Successive substitutions in a minibinder against a Nocardiopsis DNA polymerase III epsilon subunit-like protein

Our target was a DNA polymerase III epsilon subunit-like protein from an unclassified Nocardiopsis, possibly just one domain of it.

Target sequence: MHAPLCLDEPVVFVDAEFTTLDERYRRPWEIAVIRYADGRVTEHTWMIRDIDLTGAAPEALAVGGFGHRYLTAPGPGTEVVSEAEAALAVAELTQGARWVGVVPDADSSTVTAMLRRHGLTPGWHYQLIDAAIYAAGSLGMVPPPSSWQVSAKFGIPAEDRTLHHALEDARWARDLFFAALDHTGP

Starting minibinder sequence: DHMDGFDEVIAQVDDPTRQNIFQAVVGQVKDPEIWESLDEQGGFDELLERFAEVLQDPSLDPIELVDALADALAEYDVKVPEQAIEIFKEALSQ

Modelled complex:
Amino acid sequence: MHAPLCLDEPVVFVDAEFTTLDERYRRPWEIAVIRYADGRVTEHTWMIRDIDLTGAAPEALAVGGFGHRYLTAPGPGTEVVSEAEAALAVAELTQGARWVGVVPDADSSTVTAMLRRHGLTPGWHYQLIDAAIYAAGSLGMVPPPSSWQVSAKFGIPAEDRTLHHALEDARWARDLFFAALDHTGP
Amino acid sequence: DHMDGFDEVIAQVDDPTRQNIFQAVVGQVKDPEIWESLDEQGGFDELLERFAEVLQDPSLDPIELVDALADALAEYDVKVPEQAIEIFKEALSQ
Repeated sequence: MHAPLCLDEPVVFVDAEFTTLDERYRRPWEIAVIRYADGRVTEHTWMIRDIDLTGAAPEALAVGGFGHRYLTAPGPGTEVVSEAEAALAVAELTQGARWVGVVPDADSSTVTAMLRRHGLTPGWHYQLIDAAIYAAGSLGMVPPPSSWQVSAKFGIPAEDRTLHHALEDARWARDLFFAALDHTGP
Repeated sequence: DHMDGFDEVIAQVDDPTRQNIFQAVVGQVKDPEIWESLDEQGGFDELLERFAEVLQDPSLDPIELVDALADALAEYDVKVPEQAIEIFKEALSQ
């Protein structure tokens, strides 16, 4: 269990599994949020039961295990909800928070589009934190290598994880971010 | 209100895979007014009974189940996008 962050604002670790990488059609079918606020940590996972599959790419769905997870066995603790319900929950959990992820641009832009489809406005801090870049910086790695190489340097090898599950990817970003903070220290 | 009917159908099935496939197929019906229109015509409860029959048919494997659910919807003039059905079946064949 990581020590609570000493920040006045919440920190969230967010990851999603997508129907495609094409931004025109990209929809999240699984979303995870890990929230650190007020000395507490909570973890949340949703699958979107009314997912828009227009333009979906079979290879993107396969990466996340859509067939065996979405269609057969969502993990324990996963809520199967409408996109509207997920949008409300995610908007609430991310309001006023610092957003952390590995390559967070895709997740944040996809969540932004989702919120706007449901009349909601993103409320997280505009400066996204890339955990892998932050960690590379803490080790003086120039240019930053791949996130997998950075993770290995901190003793958190990505191959030991069940990646491409939204919650596990969010946990990976969290572990990497905290490892970098511990390295940098006051 | 219509979600309660779907929940009742799901409760009749003790197979998480069949429950999830049902939710996925029904979730592809994008216009919620379709359920209200069908209910006003008196067909919604009949469709729920048809769903229960399909979900309880032990001879259907998951891919056949997707087709049977889409067929049940089509009997009541409710269309599911063909692309979604193809995606579900391809994903299940993996």

Nothing here was measured in the laboratory: the structures and the effects on binding are all computational predictions.

We began with M3F/F88A. The binder's Met3, in helix 1, only grazed the target's Arg49, while its Phe88, in helix 6, lay against the target's Leu53, Phe66 and Leu71. This design was classed as strongly affinity-lowering in the prediction. It had no reliable bound structure, so we could not inspect new contacts. Alanine leaves a methyl group where a whole ring met a hydrophobic patch, which made F88A the likelier cause, although the substitutions were not separated. The starting design remained the parent, the one we built on and compared against.

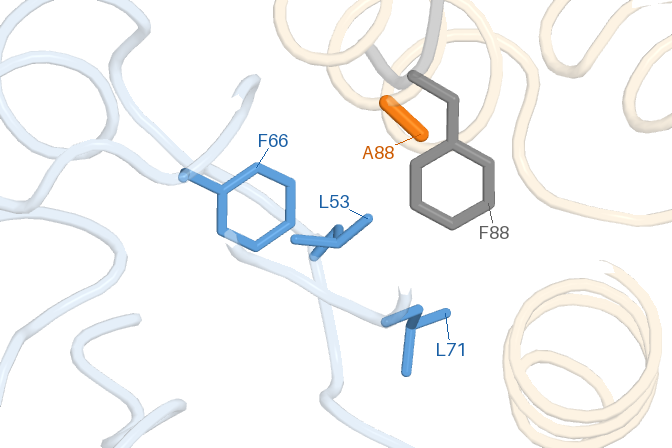
F88A is shown with the target's Leu53, Phe66 and Leu71, with the old side chain in gray, the new one in orange and target residues in blue. The close-ups each come from a single predicted structure, whose polar contacts are dashed; the text follows the consensus of the predictions, so the two can differ.

Next came I21A/F88Y. The binder's Ile21, in helix 2, rested on the target's Leu71, which Phe88 also touched. Modeling suggested that the binder lost much of its affinity, and it could not be placed on the target with confidence. Tyrosine keeps the ring but brings a hydroxyl that is costly to bury without a partner, and alanine offers Leu71 less surface. Either could have been responsible, and neither was kept.

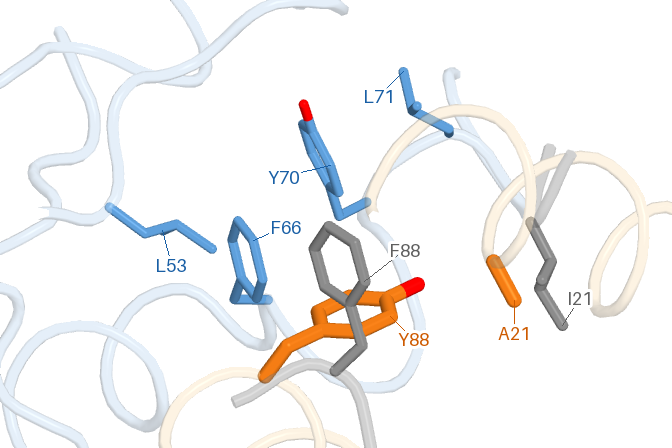
I21A/F88Y is shown with the target's Leu53, Phe66, Tyr70 and Leu71.

I87W changed a single residue in helix 6, an isoleucine that packed against the target's Leu53. Relative to the parent, this was predicted to be a far poorer binder, with no dependable bound arrangement. Tryptophan is also hydrophobic, so the problem was probably shape: a broad, rigid indole may not fit where a compact branched chain did.

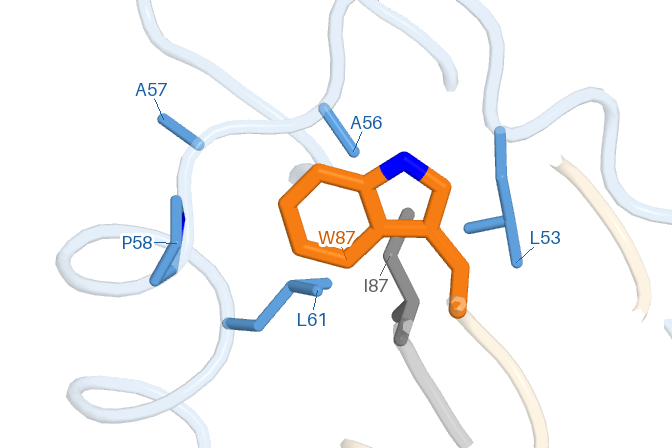
I87W is shown with the target's Leu53, Ala56, Ala57, Pro58 and Leu61.

One turn earlier in that helix, we had Q83W. The binder's Gln83 brushed the target loop running through Leu53, Thr54, Gly55 and Ala56. Following the substitution, the complex showed severely impaired binding in the model, and its geometry was uncertain. Light contact evidently did not guarantee spare room, and the indole may have crowded the loop.

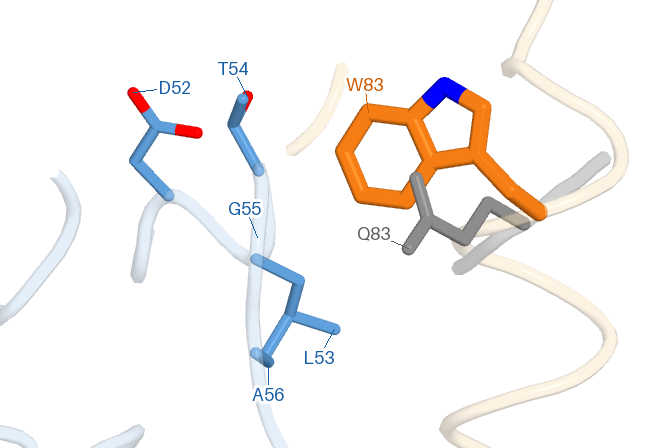
Q83W is shown with the target loop from Asp52 to Ala56.

I10P/Q83E revisited that glutamine and also replaced the binder's Ile10, a helix 1 residue with no lasting target contact. With this pair included, the binder was expected to fall far short of the parent. No trustworthy complex emerged. Proline lacks the amide hydrogen that a helix needs, so it could have disturbed the binder's fold without touching the target. This design could not tell us what the glutamate did by itself.

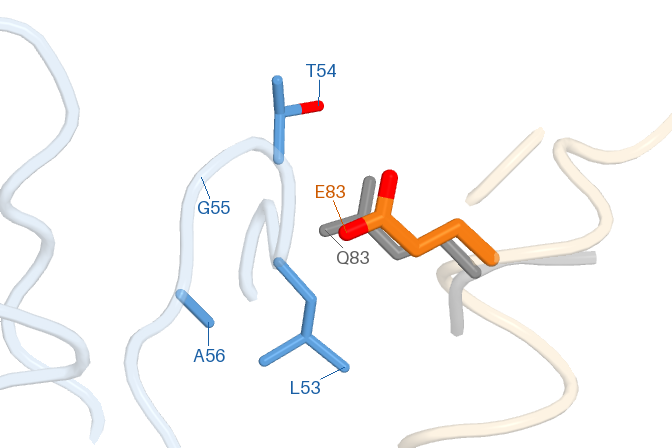
Q83E is shown with the target's Leu53, Thr54, Gly55 and Ala56.

With I21D, we returned to the binder's isoleucine that leaned on the target's Leu71. The prediction marked it as sharply affinity-lowering and gave no convincing bound structure. Aspartate probably both removed nonpolar packing and put a charge where it was poorly solvated. The earlier design with alanine here had also suffered, consistent with a need for a sizable hydrophobic side chain.

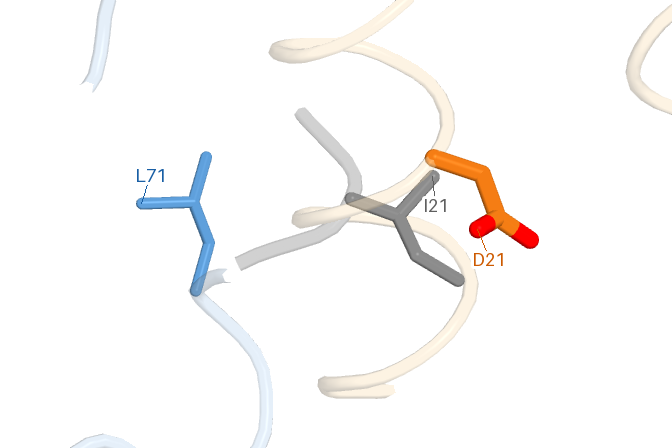
I21D is shown with the target's Leu71.

Then came A91Q, in helix 6, where the binder's alanine made only glancing contact with the target's Phe66, Gly67 and Leu71. Modeling suggested that the binder gained affinity. Gln91 formed a hydrogen bond to the backbone of the target's Pro58 and packed against Leu61 and Phe66. Glutamine seemed to suit both parts of this site, with methylene groups for the hydrophobic side chains and an amide tip for the backbone. This design became the parent.

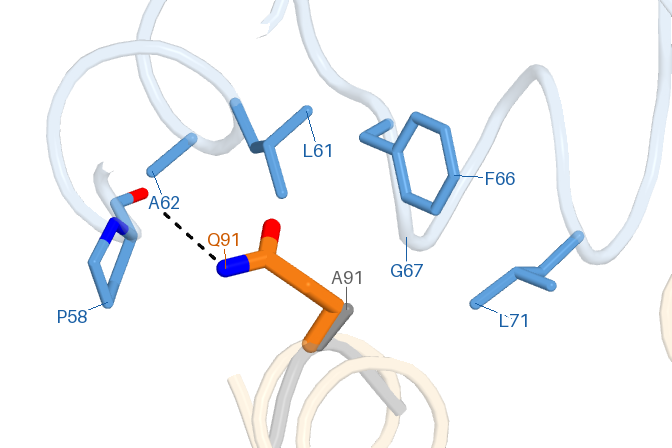
A91Q is shown with the target's Pro58, Leu61, Ala62, Phe66, Gly67 and Leu71.

N20Q/A24V altered helix 2. In the parent, Asn20 hydrogen-bonded to the backbone of the target's Thr72 and packed against Leu71, Thr72 and Pro74, while the binder's Ala24 sat on the target's Tyr70. The pair made for a much weaker predicted binder than the parent. Gln20 still touched Thr72 but bonded to the backbone of Tyr70 instead, and Val24 stayed on Tyr70. Elsewhere, the binder's Thr17 left Thr72, and its Ile87 and Phe88 both left Leu53. New contacts, such as the binder's Gln28 on Leu53 and Ile87 on Ala56, apparently did not compensate. Both replacements were larger, and either may have pushed the binder out of position.

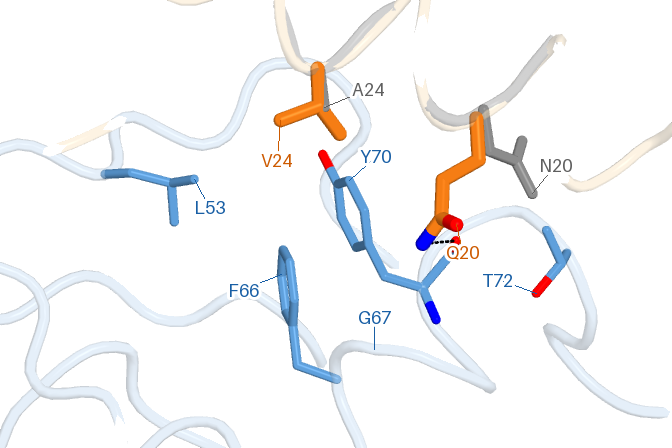
N20Q/A24V is shown with the target's Leu53, Phe66, Gly67, Tyr70 and Thr72, with the old binder overlaid on the new pose.

In K30E/Q91I, both of the original residues hydrogen-bonded to the target's backbone: Lys30, from a binder loop, to Ile51, and Gln91 to Pro58, alongside its packing on Leu61 and Phe66. After the change, computed binding was badly impaired, and the binder's placement was unresolved. An isoleucine side chain cannot hydrogen-bond, and glutamate at position 30 would bring a negative charge near the target's Asp50 and Asp52. Both were plausible causes, and we kept the parent.

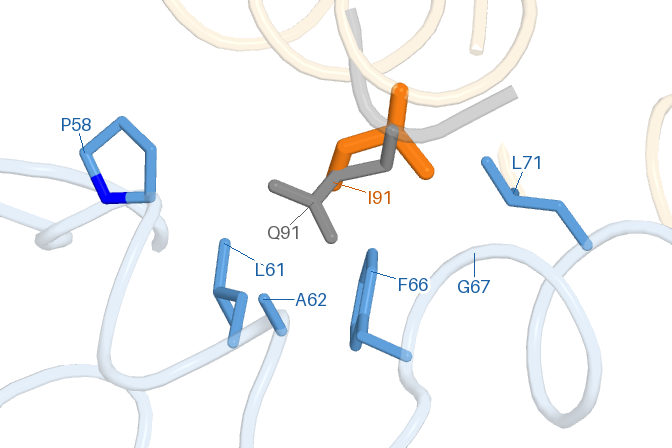
Q91I is shown with the target's Pro58, Leu61, Ala62, Phe66, Gly67 and Leu71.

F88S/E90D replaced the binder's ring on the target's Leu53, Phe66 and Leu71, and shortened the binder's Glu90, which lay against the target's Pro58. Carrying these substitutions, the binder was predicted to underperform the parent by a wide margin, again without a reliable complex. Small, polar serine seemed a poor match for that hydrophobic patch. Every design that replaced Phe88 had fared badly, though always with a second substitution present.

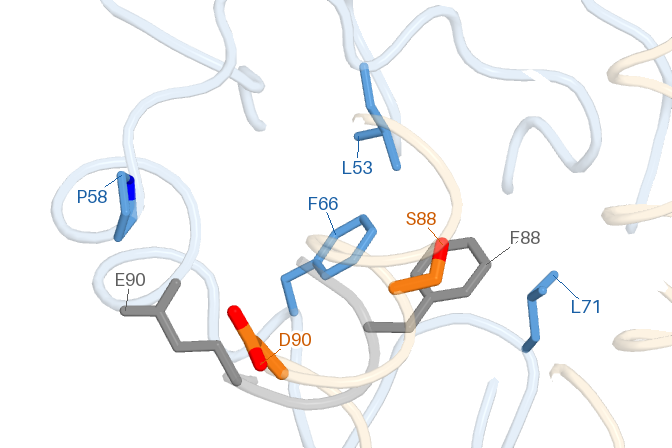
F88S/E90D is shown with the target's Leu53, Pro58, Phe66 and Leu71.

We then had M3W/N20S. In this parent, Met3 packed against the target's Arg49, and Asn20 held the backbone of Thr72 while touching Leu71, Thr72 and Pro74. The design was classed as affinity-enhancing in the prediction. Trp3 remained on Arg49. Ser20 gave up Pro74 but preserved the hydrogen bond and the other packing. An indole offers arginine a broad face, and serine can reach a nearby backbone with little bulk, so either might have helped. Both were carried into the new parent.

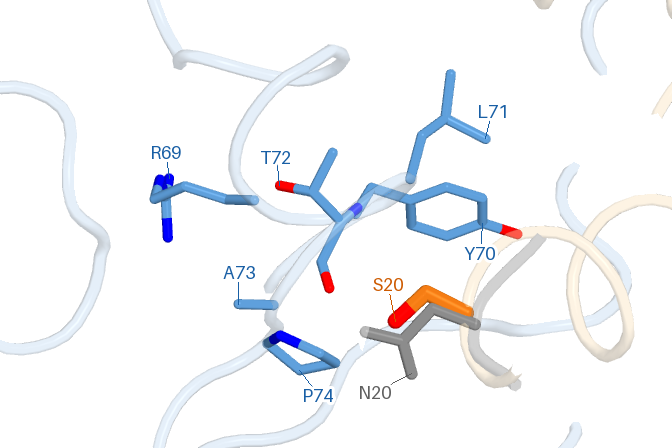
N20S is shown with the target stretch from Arg69 to Pro74, including Leu71 and Thr72.

L92Q replaced a helix 6 leucine that packed on the target's Leu71. Modeling pointed to a large loss of affinity. Gln92 found no steady contact, and the effects extended to helix 2, where the binder's Thr17 lost its packing and its backbone-to-backbone hydrogen bond with the target's Thr72. The binder's Ser20 still bonded to Thr72, but no longer to its backbone. New contacts, from the binder's Lys30 to Asp52 and its Gln83 to the Gly55 backbone, were apparently not enough. The leucine probably helped seat the whole binder against this loop and the helix before it.

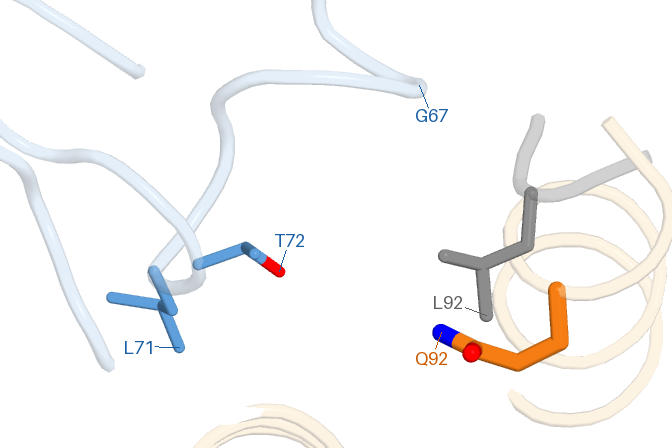
L92Q is shown with the target's Gly67, Leu71 and Thr72.

Q83R/L92H changed that same leucine on Leu71, together with the binder's glutamine that skimmed the target's Leu53 to Ala56 loop. Compared with the parent, the result was a far poorer predicted binder. Arg83 hydrogen-bonded to the backbone of Ala56, and the binder's Ile87 and Gln91 picked up packing, but His92 merely grazed Thr72. Once more, Thr17 came away from Thr72 and Ser20 lost its bond to that residue's backbone. The resemblance to L92Q suggested that losing the leucine was the main problem, although arginine may have contributed.

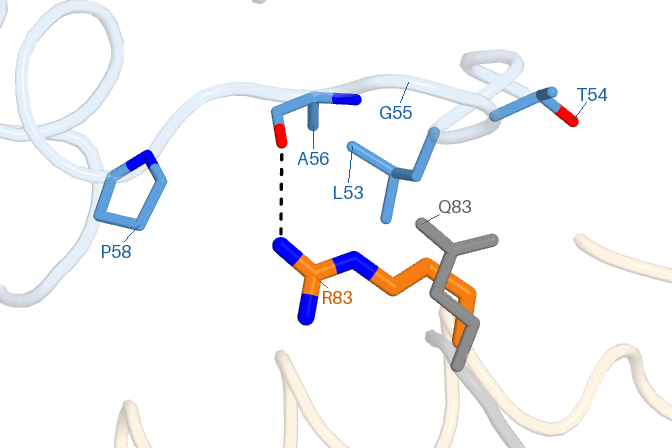
Q83R is shown with the target's Leu53, Thr54, Gly55, Ala56 and Pro58.

H2Y/Q23R paired the binder's His2, in helix 1 and without steady target contact, with its Gln23, which packed from helix 2 onto the target's Val80. Following these substitutions, modeled binding was essentially unchanged. Tyr2 stayed clear of the target, and Arg23 kept the contact with Val80, presumably through the nonpolar stem it shares with glutamine. The parent stayed as it was.

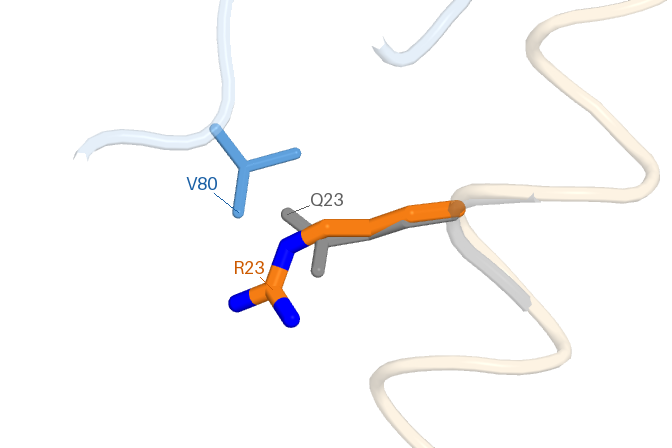
Q23R is shown with the target's Val80.

Q23R/Q83E combined the same change at the target's Val80 with a substitution of the binder's Gln83, lightly touching Leu53 through Ala56. With both included, the binder was expected to outbind the parent. Arg23 packed on Val80, and Glu83 just brushed Leu53, Thr54 and Gly55, so the contacts did not explain the gain. The neutral result for H2Y/Q23R hinted at a role for the glutamate or for the combination, but neither substitution was tested alone. It also now seemed likelier that proline had caused the loss in I10P/Q83E. This design became the parent.

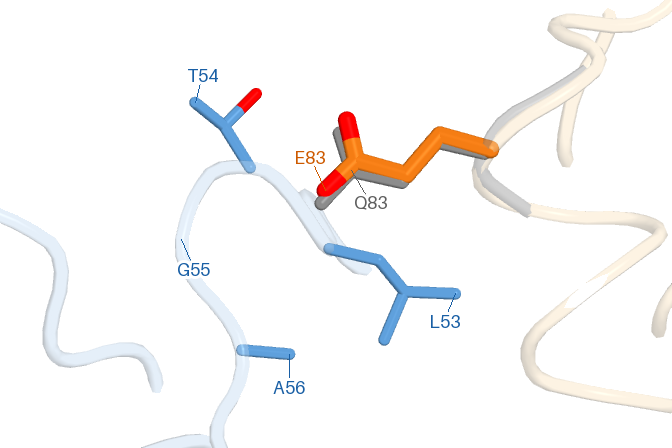
Q83E is shown with the target's Leu53, Thr54, Gly55 and Ala56.

In S20D/I21D, the binder's Ser20 had been packing on the target's Leu71 and Thr72 and bonding to the Thr72 backbone, while its Ile21 by now touched Leu71 only lightly. The prediction labeled this design strongly affinity-lowering, with no credible bound structure. Adjacent carboxylates beside a leucine were probably unfavorable, and I21D alone had already caused a large predicted loss, so we learned little about aspartate at position 20.

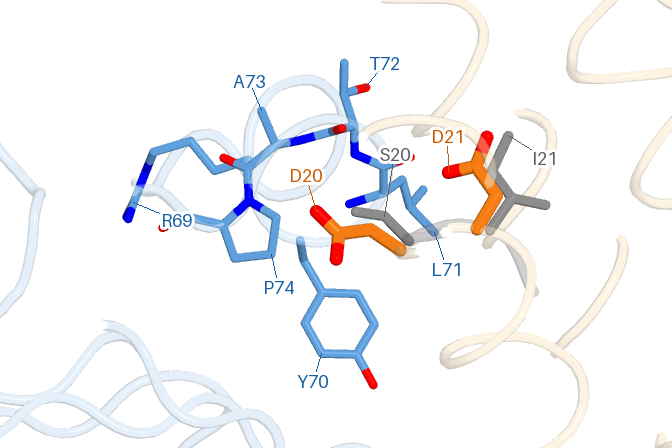
S20D/I21D is shown with the target's Arg69 to Pro74, with the variant overlaid on the earlier design's pose.

A24K/Q94Y replaced the binder's alanine on the target's Tyr70 and its C-terminal glutamine, which grazed the target's Ala62. Modeling suggested that affinity fell steeply. Lys24 packed on both Tyr70 and Leu71, while Tyr94 made no lasting contact. The binder's Ser20 formed new hydrogen bonds to the Leu71 backbone and to Thr72 but stopped packing on Leu71, and its Thr17 lost both packing and backbone pairing with Thr72. As in the design containing Val24, a larger residue here may have displaced helix 2, though neither case isolated it.

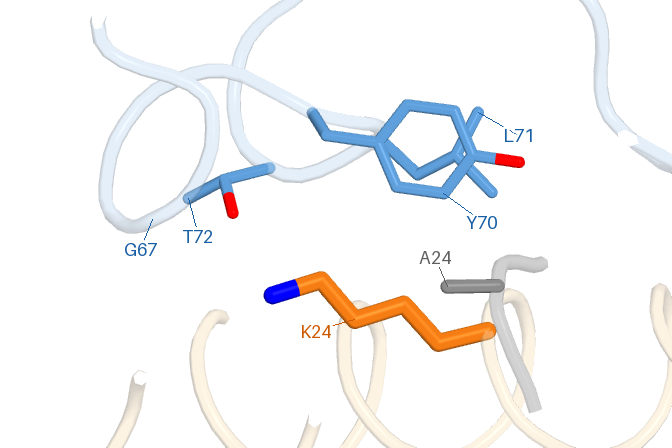
A24K is shown with the target's Gly67, Tyr70, Leu71 and Thr72.

The best design overall was therefore the one produced by Q23R/Q83E, which carried M3W/N20S/Q23R/Q83E/A91Q relative to the start. It was predicted to bind far better than the starting design, with a confidently modeled interface.

Its sequence was: DHWDGFDEVIAQVDDPTRQSIFRAVVGQVKDPEIWESLDEQGGFDELLERFAEVLQDPSLDPIELVDALADALAEYDVKVPEEAIEIFKEQLSQ

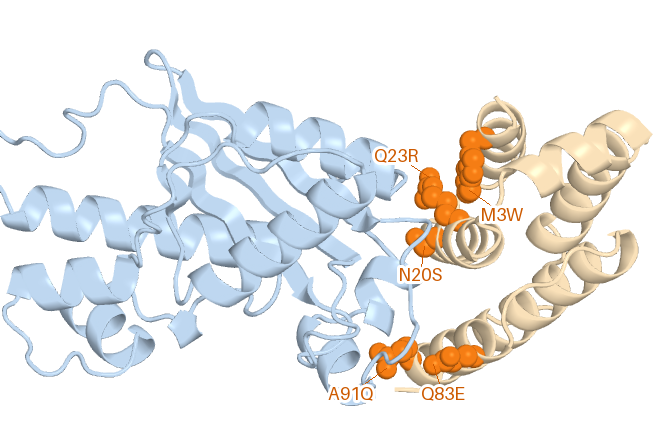
The whole final complex is shown with the target in pale blue, the binder in pale orange and the side chains that differ from the start as orange spheres.

So what did this target want from a binder? The predictions favored hydrophobic side chains of the right size over its Leu53, Phe66 and Leu71, supplied by the binder's Ile87, Phe88 and Leu92, with Ile21 close by. Around that patch, they favored hydrogen bonds to the target's backbone: from the binder's Thr17 backbone and small, polar Ser20 to Thr72, from Gln28 and Lys30 to Ile51, and from Gln91 to Pro58. Gln91, long enough to pack on Leu61 and Phe66 as well, was the only gain traced to a single substitution. The favored design also kept a small Ala24 on the target's Tyr70 and Glu90 on Pro58. Its Trp3 on Arg49, Arg23 on Val80 and Glu83 beside the Leu53 loop were supported only in combination.

The predictions argued against tryptophan at binder positions 83 and 87, aspartate at 21 and polar residues at 92. On evidence from paired substitutions, they also discouraged replacing Phe88, enlarging positions 20 and 24, and putting proline in helix 1. Above all, they favored keeping the hydrophobic packing and the hold on the target's Thr72 together, since designs that traded these for new contacts elsewhere were all predicted to bind much more weakly.